# Reading the interface between a nanobody and Immunity protein 51

The target is Immunity protein 51 of a polymorphic toxin system from Frigoribacterium, or possibly one domain of it.

Target sequence: MTTVEATVATIEAEGLDRFRYVIGDGHANEMDALVLTERDGVWTSFFTSERAAVMTTSIRTYENLSDALDDFLHLMRQRAELEVLMTRVRGSNSIAHEE

Starting nanobody (VHH) sequence: EVQLVESGGRLVRTGGSLRLSCAASGFTVSTARMGWFRQAPGKEREVVAAITRGSGTTWHADSVKGRFTISRDNAKNTVYLQMNSLKPEDTAVYYCAAVTRMGKNINDADYWGQGTQVTVSS

Here is the predicted structure of the unmutated complex.
């Protein structure tokens, strides 16, 4: 059974808290964040932009907290995977310029 | 009053080693998410290592993995960064930081030290 405490502990252990995130405080005013919030028994996750606007294409809904937290951790790990990919792309471009 | 005081930064040669210390007061380091950050001139501050509250599970950025090691001494209320195989690109001001609340982004840490300069010469 997945809990918020267990999820945060995993996020911290994997260093994923270098990416901005919000769990369960009910507001979406954080910039560049992955947000998980609850309203009327429905759990919703989404990314926010640099202006703290909800990125509507990222919205996901869940029937329960445990499933929401499992997916939340998955999305946080994808951010880490993207960071590695973007570093590799930048490195390739830098080598090409050095020619 | 919470205070973080870094020490140990100095000039070292490429390939050298250095150990940074972060003495904490006003809270117990084992109850906080602790991290080491660095900021090189003209660059954004970046987290290089972090240690979890309680268990002390460590994380290191890929750029320093295998060379840097974060550790914690609870009896001295102090966090360390052991830096080995130093390179010129490790030149930066190094900061100790603490997040005392659960679930807060480490880049938005509640407390920061004043920083200690590390300079790696070729």
């Amino acid at each position: 059974m997945t809990t918020v405490e267990a999820t945060v502990a995993t996020i911290e252990a994997e260093g994923l808290d270098r990416f901005r995130y919000v769990i369960g405080d009910g507001h979406a005013n954080e910039m560049d964040a992955l947000v998980l919030t609850e309203r009327d028994g429905v759990w919703t996750s989404f990314f926010t932009s640099e202006r703290a606007a909800v990125m509507t294409t990222s919205i996901r809904t869940y029937e329960n907290l445990s499933d929401a937290l499992d997916d939340f951790l998955h999305l946080m790990r994808q951010r880490a995977e993207l960071e590695v990919l973007m570093t590799r792309v930048r490195g390739s471009n830098s080598i090409a310029h050095e020619e | 009053e919470v205070q973080l005081v870094e020490s140990g930064g100095r000039l070292v040669r490429t390939g050298g080693s250095l150990r940074l210390s972060c003495a904490a007061s006003g809270f117990t380091v084992s109850t906080a998410r602790m991290g080491w950050f660095r900021q090189a001139p003209g660059k954004e501050r970046e987290v290089v290592a972090a240690i979890t509250r309680g268990s002390g599970t460590t994380w290191h950025a890929d750029s320093v993995k295998g060379r840097f090691t974060i550790s914690r001494d609870n009896a001295k209320n102090t966090v360390y960064l052991q830096m080995n195989s130093l390179k010129p690109e490790d030149t930066a001001v190094y900061y100790c930081a603490a997040v005392t609340r659960m679930g807060k982004n480490i880049n938005d840490a509640d407390y920061w030290g004043q920083g200690t300069q590390v300079t790696v010469s070729s």

Residues are numbered sequentially along each chain, not by an antibody scheme. Every structure and outcome here is a computational prediction, with no experimental test behind it.

## The site

The site combines helical residues of the target, including V8, E12, A13, D17 and R18, with a loop at F19 and R20 and a strand from Y21 to I23.

In the starting binder, R33 in CDR1 and R53 in CDR2 form salt bridges with target D17 and E12, respectively. CDR2 residues T52, T57 and W59 rest on the target between E12 and R18. In CDR3, binder M102 touches target V8, while positions 105 to 108 meet target D17 to R20. This design is the current lead at the outset, and each mutant is built on, and compared with, the lead of the moment.

## K to W at position 104

Changing K to W at position 104 gives a mutant that ranks worse. The CDR3 lysine only grazes target D17 and Y21, so there is little contact to lose. The mutant cannot be placed reliably on the target, and the contacts leave the decline unexplained.

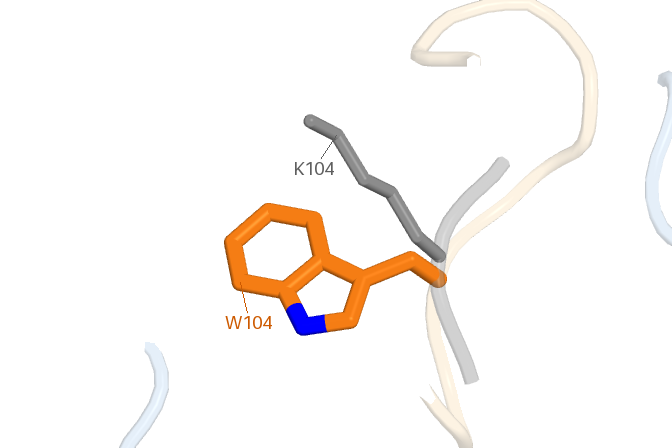
K to W at position 104, with the old side chain gray and the new one orange; target residues, blue in close-ups, are too distant to be drawn here. In every panel, a dashed line is a polar contact in that particular model; the text goes by what most predictions agree on, which may be fewer bonds.

## R to M at position 33 and N to S at position 107

Together, R to M at position 33 and N to S at position 107 are computed to be unfavorable. Besides pairing with target D17, binder R33 lies against target E12 and hydrogen-bonds to its backbone. Binder N107 bonds to the backbone of target R18. Methionine has no charge and serine has less reach, so either could be responsible, but there is no dependable pose to inspect.

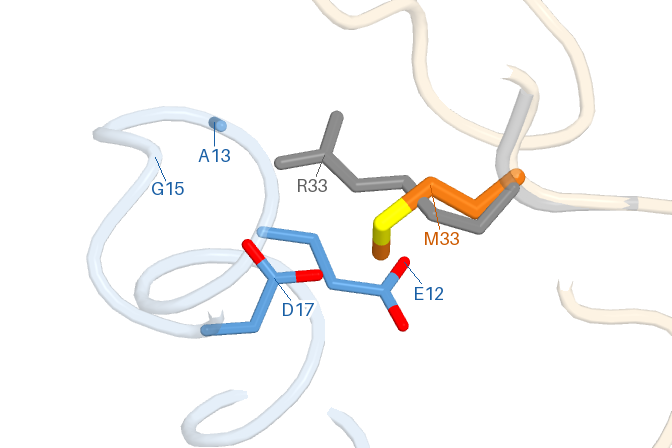
R to M at position 33, overlaid on the earlier design's pose, with target E12, A13, G15 and D17.

## R to K at positions 33 and 53

The mutant with R to K at both positions 33 and 53 ranks worse. Lysine keeps the charge that suits target D17 and E12, but lacks arginine's broad, flat array of hydrogen-bond donors. Charge alone may therefore be insufficient at one or both positions, although the mutant's placement is too uncertain to show this.

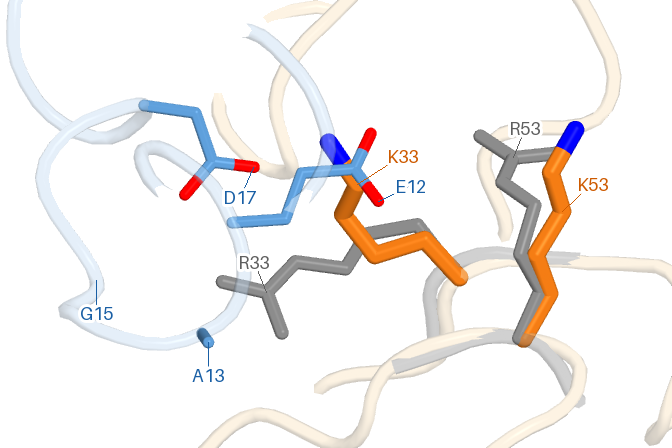
R to K at positions 33 and 53, overlaid on the earlier design's pose, with target E12, A13, G15 and D17.

## I to R at position 106 and D to E at position 108

Pairing I to R at position 106 with D to E at position 108 is computed to be unfavorable. Binder I106 rests against target D17, their backbones hydrogen-bonded, and binder D108 forms a salt bridge with target R20. An added positive charge near target R18 and R20, or a longer acid, could disturb this arrangement. No trustworthy pose emerges to distinguish the two.

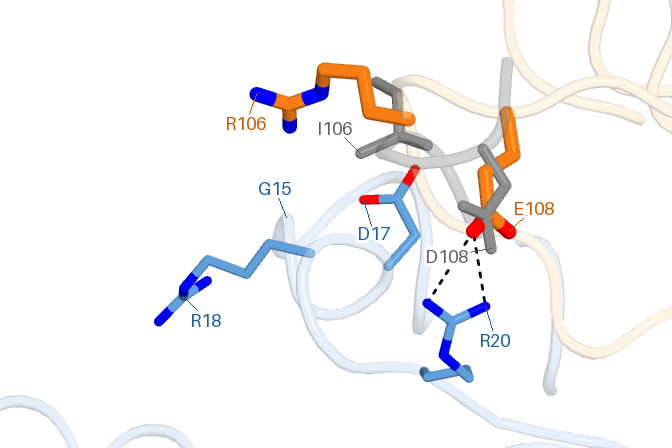
I to R at position 106 and D to E at position 108, with target G15, D17, R18 and R20.

## R to H at position 53 and N to Q at position 105

With R to H at position 53 and N to Q at position 105, the design ranks worse, and the start remains the current lead. Histidine is short and mostly neutral, a poor substitute in the salt bridge to target E12. Binder N105 hydrogen-bonds to the backbone of target D17 and F19, a spacing that the longer glutamine may not fit. Both explanations are tentative because the mutant's pose is unresolved.

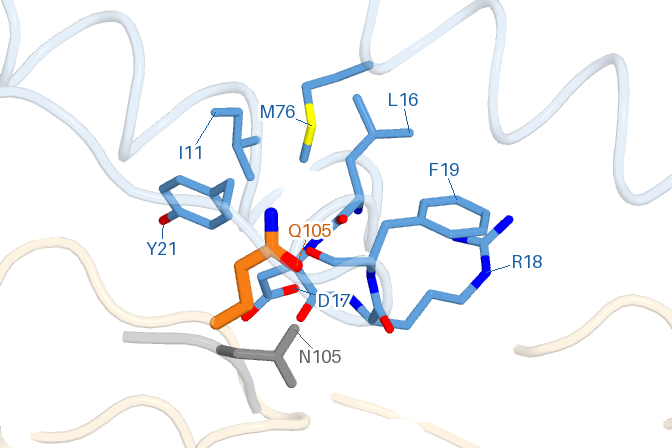
N to Q at position 105, overlaid on the earlier design's pose, with target residues including D17, R18, F19 and Y21.

## K to W at position 104 and N to S at position 105

Combining K to W at position 104 with N to S at position 105 ranks far better, and both edits pass into the current lead. Where the lysine made little contact, W104 lies against target V22, D25, H27 and E30. S105 gives up the asparagine's hydrogen bonds but touches target D17, R20 and Y21, bonding backbone to backbone with Y21. Binder G103 gains a similar bond to target I23, and binder D108 settles against target R20.

These backbone bonds suggest that CDR3 now lines up along the target strand. Since the tryptophan alone ranks worse, the serine makes the difference in its presence, perhaps because a smaller side chain lets the backbones approach. Serine is not tested without the edit at position 104.

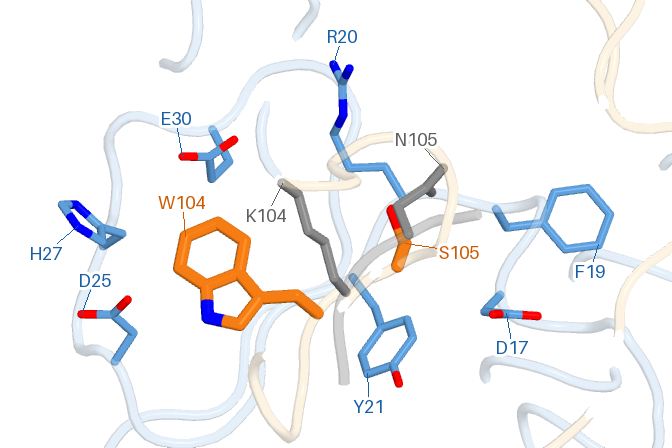
K to W at position 104 and N to S at position 105, with target D17, F19, R20, Y21, D25, H27 and E30.

## R to Y at position 33 and T to R at position 58

Introducing R to Y at position 33 and T to R at position 58 is computed to be strongly unfavorable. Binder T58 in CDR2 only brushes target A13, whereas R33 makes a salt bridge to target D17 that tyrosine cannot reproduce. Position 33 is the likelier cause, but the edits come together and yield no reliable pose.

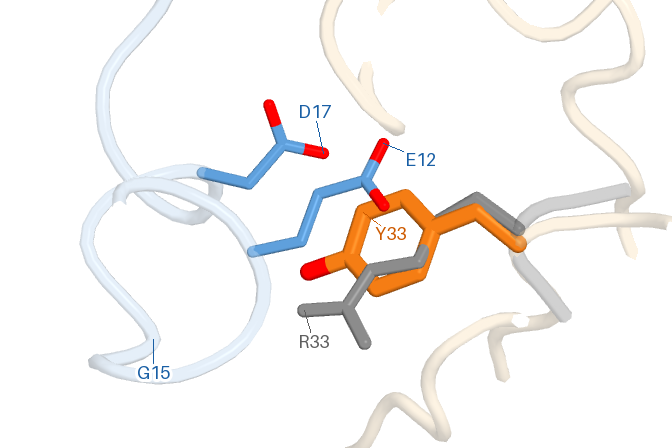
R to Y at position 33, with target E12, G15 and D17.

## N to R at position 107

The edit N to R at position 107 ranks better and is carried forward. The arginine keeps the hydrogen bond to the backbone of target R18 and adds packing against target R18 and R20. Next door, binder I106 gains a backbone hydrogen bond to target D17. R107 sits close to the like charge of target R20, so the added contact apparently outweighs any repulsion.

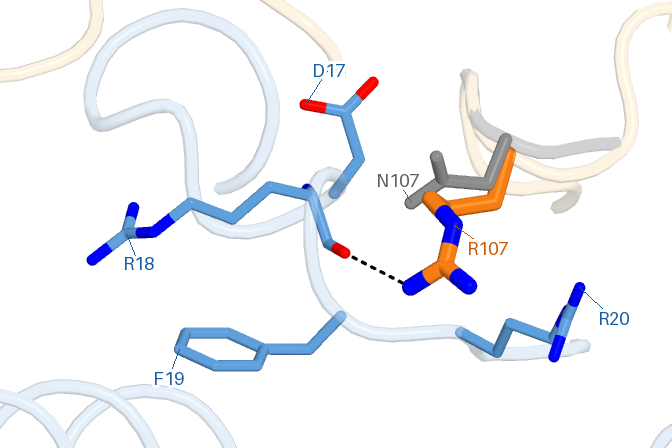
N to R at position 107, with target D17, R18, F19 and R20.

## G to Y at position 103

The mutant carrying G to Y at position 103 ranks far worse. The tyrosine touches target V4 and V8 and hydrogen-bonds to target E5, but the glycine's backbone bond to target I23 disappears. Binder M102 also loses target V8, and binder W104 loses target V22 and E30. The ring seems to win its own contacts by pulling CDR3 out of line with the strand.

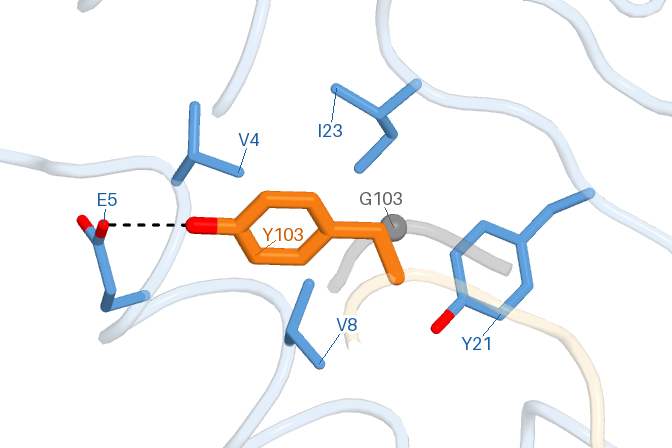
G to Y at position 103, with target V4, E5, V8, Y21 and I23.

## T to V at position 52

Changing T to V at position 52 is computed to be unfavorable. The two side chains have similar shapes, and both sit against target E12 and A13, so the contacts do not explain the result. The threonine's hydroxyl may simply suit these polar surroundings better than a methyl group.

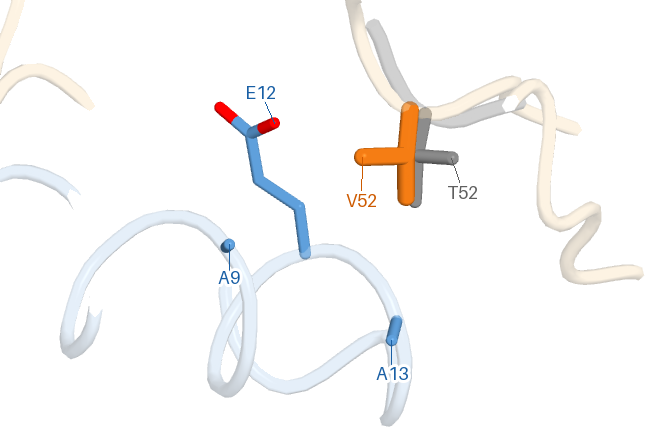
T to V at position 52, with target A9, E12 and A13.

## D to N at position 108

With D to N at position 108, the ranking is essentially unchanged, and the current lead keeps its aspartate. D108 forms a salt bridge with target R20 but lies near the like charge of target E30. Neutral asparagine gives up the bridge, touches both residues and hydrogen-bonds to E30. The gain and loss plausibly cancel.

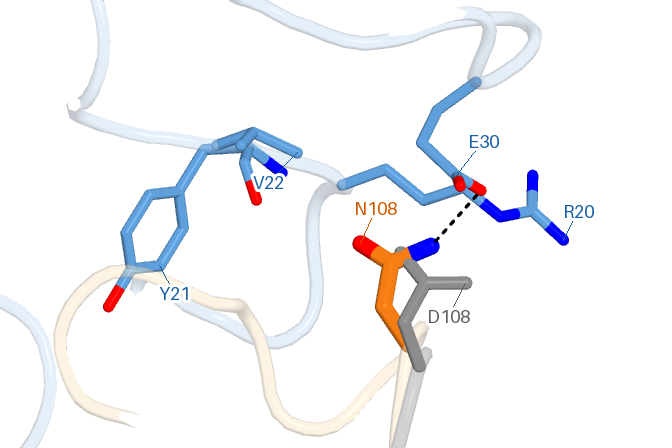
D to N at position 108, with target R20, Y21, V22 and E30.

## W to Y at position 104

The edit W to Y at position 104 is computed to be favorable and joins the current lead. Tryptophan lies against target V22, D25 and E30. Tyrosine keeps the V22 contact, hydrogen-bonds to D25 and adds a backbone hydrogen bond to target Y21. A smaller ring tipped with a hydroxyl appears well matched to a patch where a hydrophobic residue adjoins an acid.

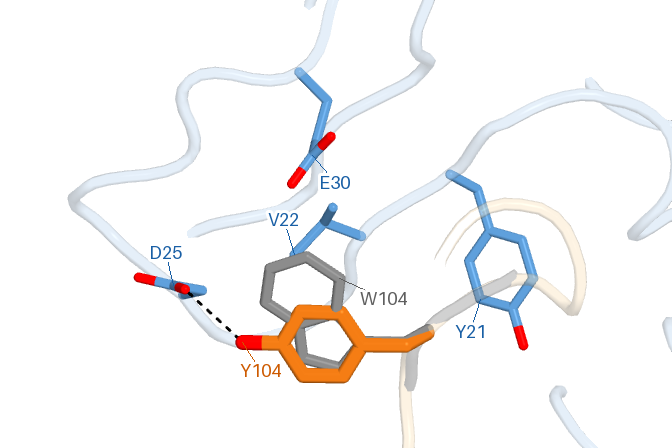
W to Y at position 104, with target Y21, V22, D25 and E30.

## R to F at position 33

On its own, R to F at position 33 ranks far worse. The phenyl ring can supply neither the salt bridge to target D17 nor the hydrogen bond to the backbone of target E12, and the mutant has no well-defined placement. This single edit supports what the paired edits suggest about the value of R33.

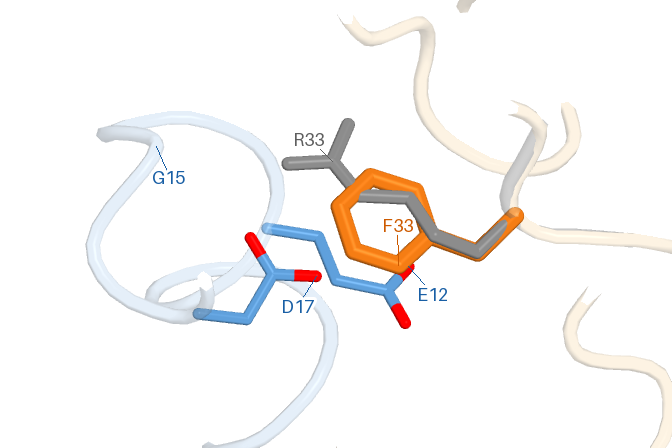
R to F at position 33, overlaid on the earlier design's pose, with target E12, G15 and D17.

## I to L at position 106 and R to G at position 107

A mutant with I to L at position 106 and R to G at position 107 ranks worse. Leucine, like isoleucine, touches target D17 and bonds to it through the backbone. Glycine loses the arginine's contact with target R18 and only skims D17. Binder Y104 and S105 also lose their packing against target V22 and D17, respectively. A more flexible loop could explain this, though the altered branching at position 106 may contribute.

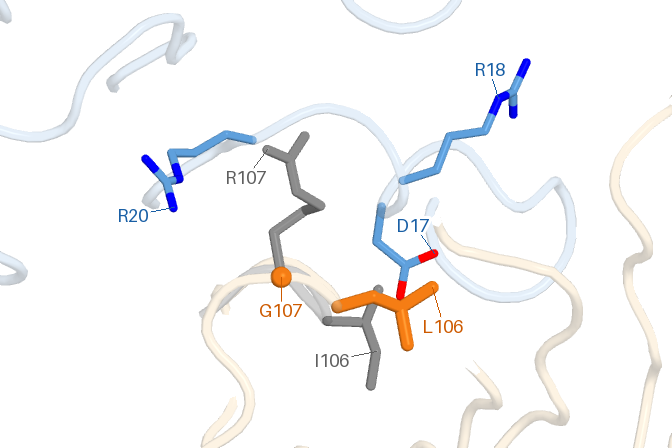
I to L at position 106 and R to G at position 107, with target D17, R18 and R20.

## R to P at position 33 and D to S at position 108

The combination of R to P at position 33 and D to S at position 108 is computed to be highly unfavorable. Proline hardly reaches target E12 and has no bridge to target D17. Serine exchanges the salt bridge with target R20 for a hydrogen bond to target E30. Binder T52 and T57 also lose target A13. Asparagine makes a similar exchange at position 108 without evident cost, which points toward the proline without isolating it.

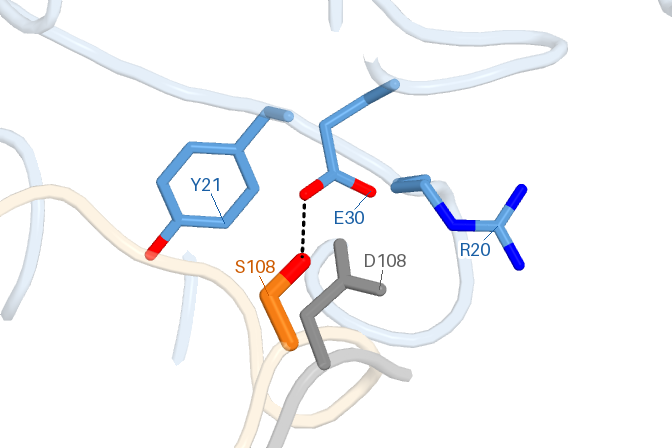
D to S at position 108, with target R20, Y21 and E30.

## R to K at position 53

Made alone, R to K at position 53 ranks far worse. The arginine forms a salt bridge with target E12, while lysine holds no consistent contact with the target despite having the same charge. Arginine's reach and hydrogen-bonding geometry probably matter, which also fits the paired mutants with lysine or histidine here.

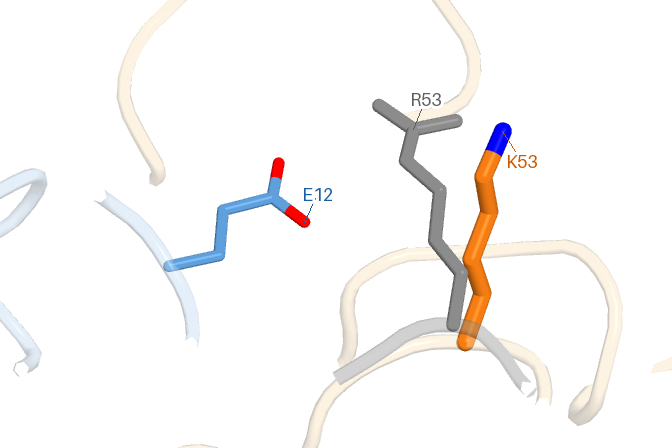
R to K at position 53, with target E12.

## The final design

The best design of the series carries K to Y at position 104, N to S at position 105 and N to R at position 107, all in CDR3. It ranks far better than the start, and its interface is predicted with confidence.

Final sequence: EVQLVESGGRLVRTGGSLRLSCAASGFTVSTARMGWFRQAPGKEREVVAAITRGSGTTWHADSVKGRFTISRDNAKNTVYLQMNSLKPEDTAVYYCAAVTRMGYSIRDADYWGQGTQVTVSS

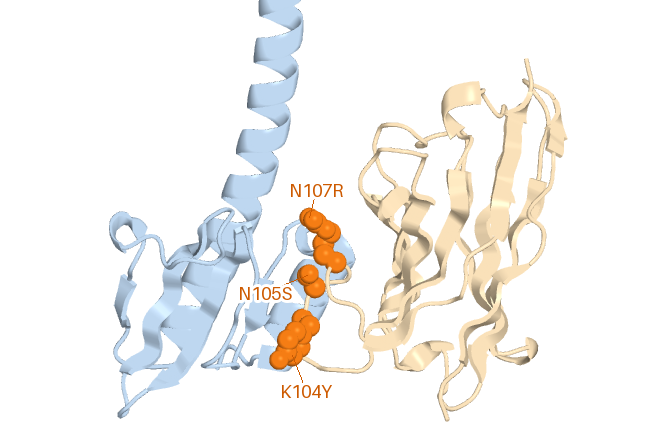
The whole final complex, with the target pale blue, the binder pale orange and the side chains that differ from the start as orange spheres.

## What this target wants from a binder

The predictions favor arginines at binder positions 33 and 53, facing target D17 and E12, and threonine over valine at position 52. In CDR3, they favor a backbone that follows the target strand: glycine at 103 opposite target I23, tyrosine at 104 reaching target V22 and D25, and a small serine at 105. Isoleucine at 106 with arginine at 107 is the best-ranked pair tried against target D17 and R18. Position 108 accepts either aspartate or asparagine.

The same predictions argue against replacing R33 or R53, even with lysine, against putting a bulky ring at 103, and against placing tryptophan at 104 while asparagine remains at 105. They favor added contact when it leaves the salt bridges to the helical residues and the backbone pairing with the strand in place.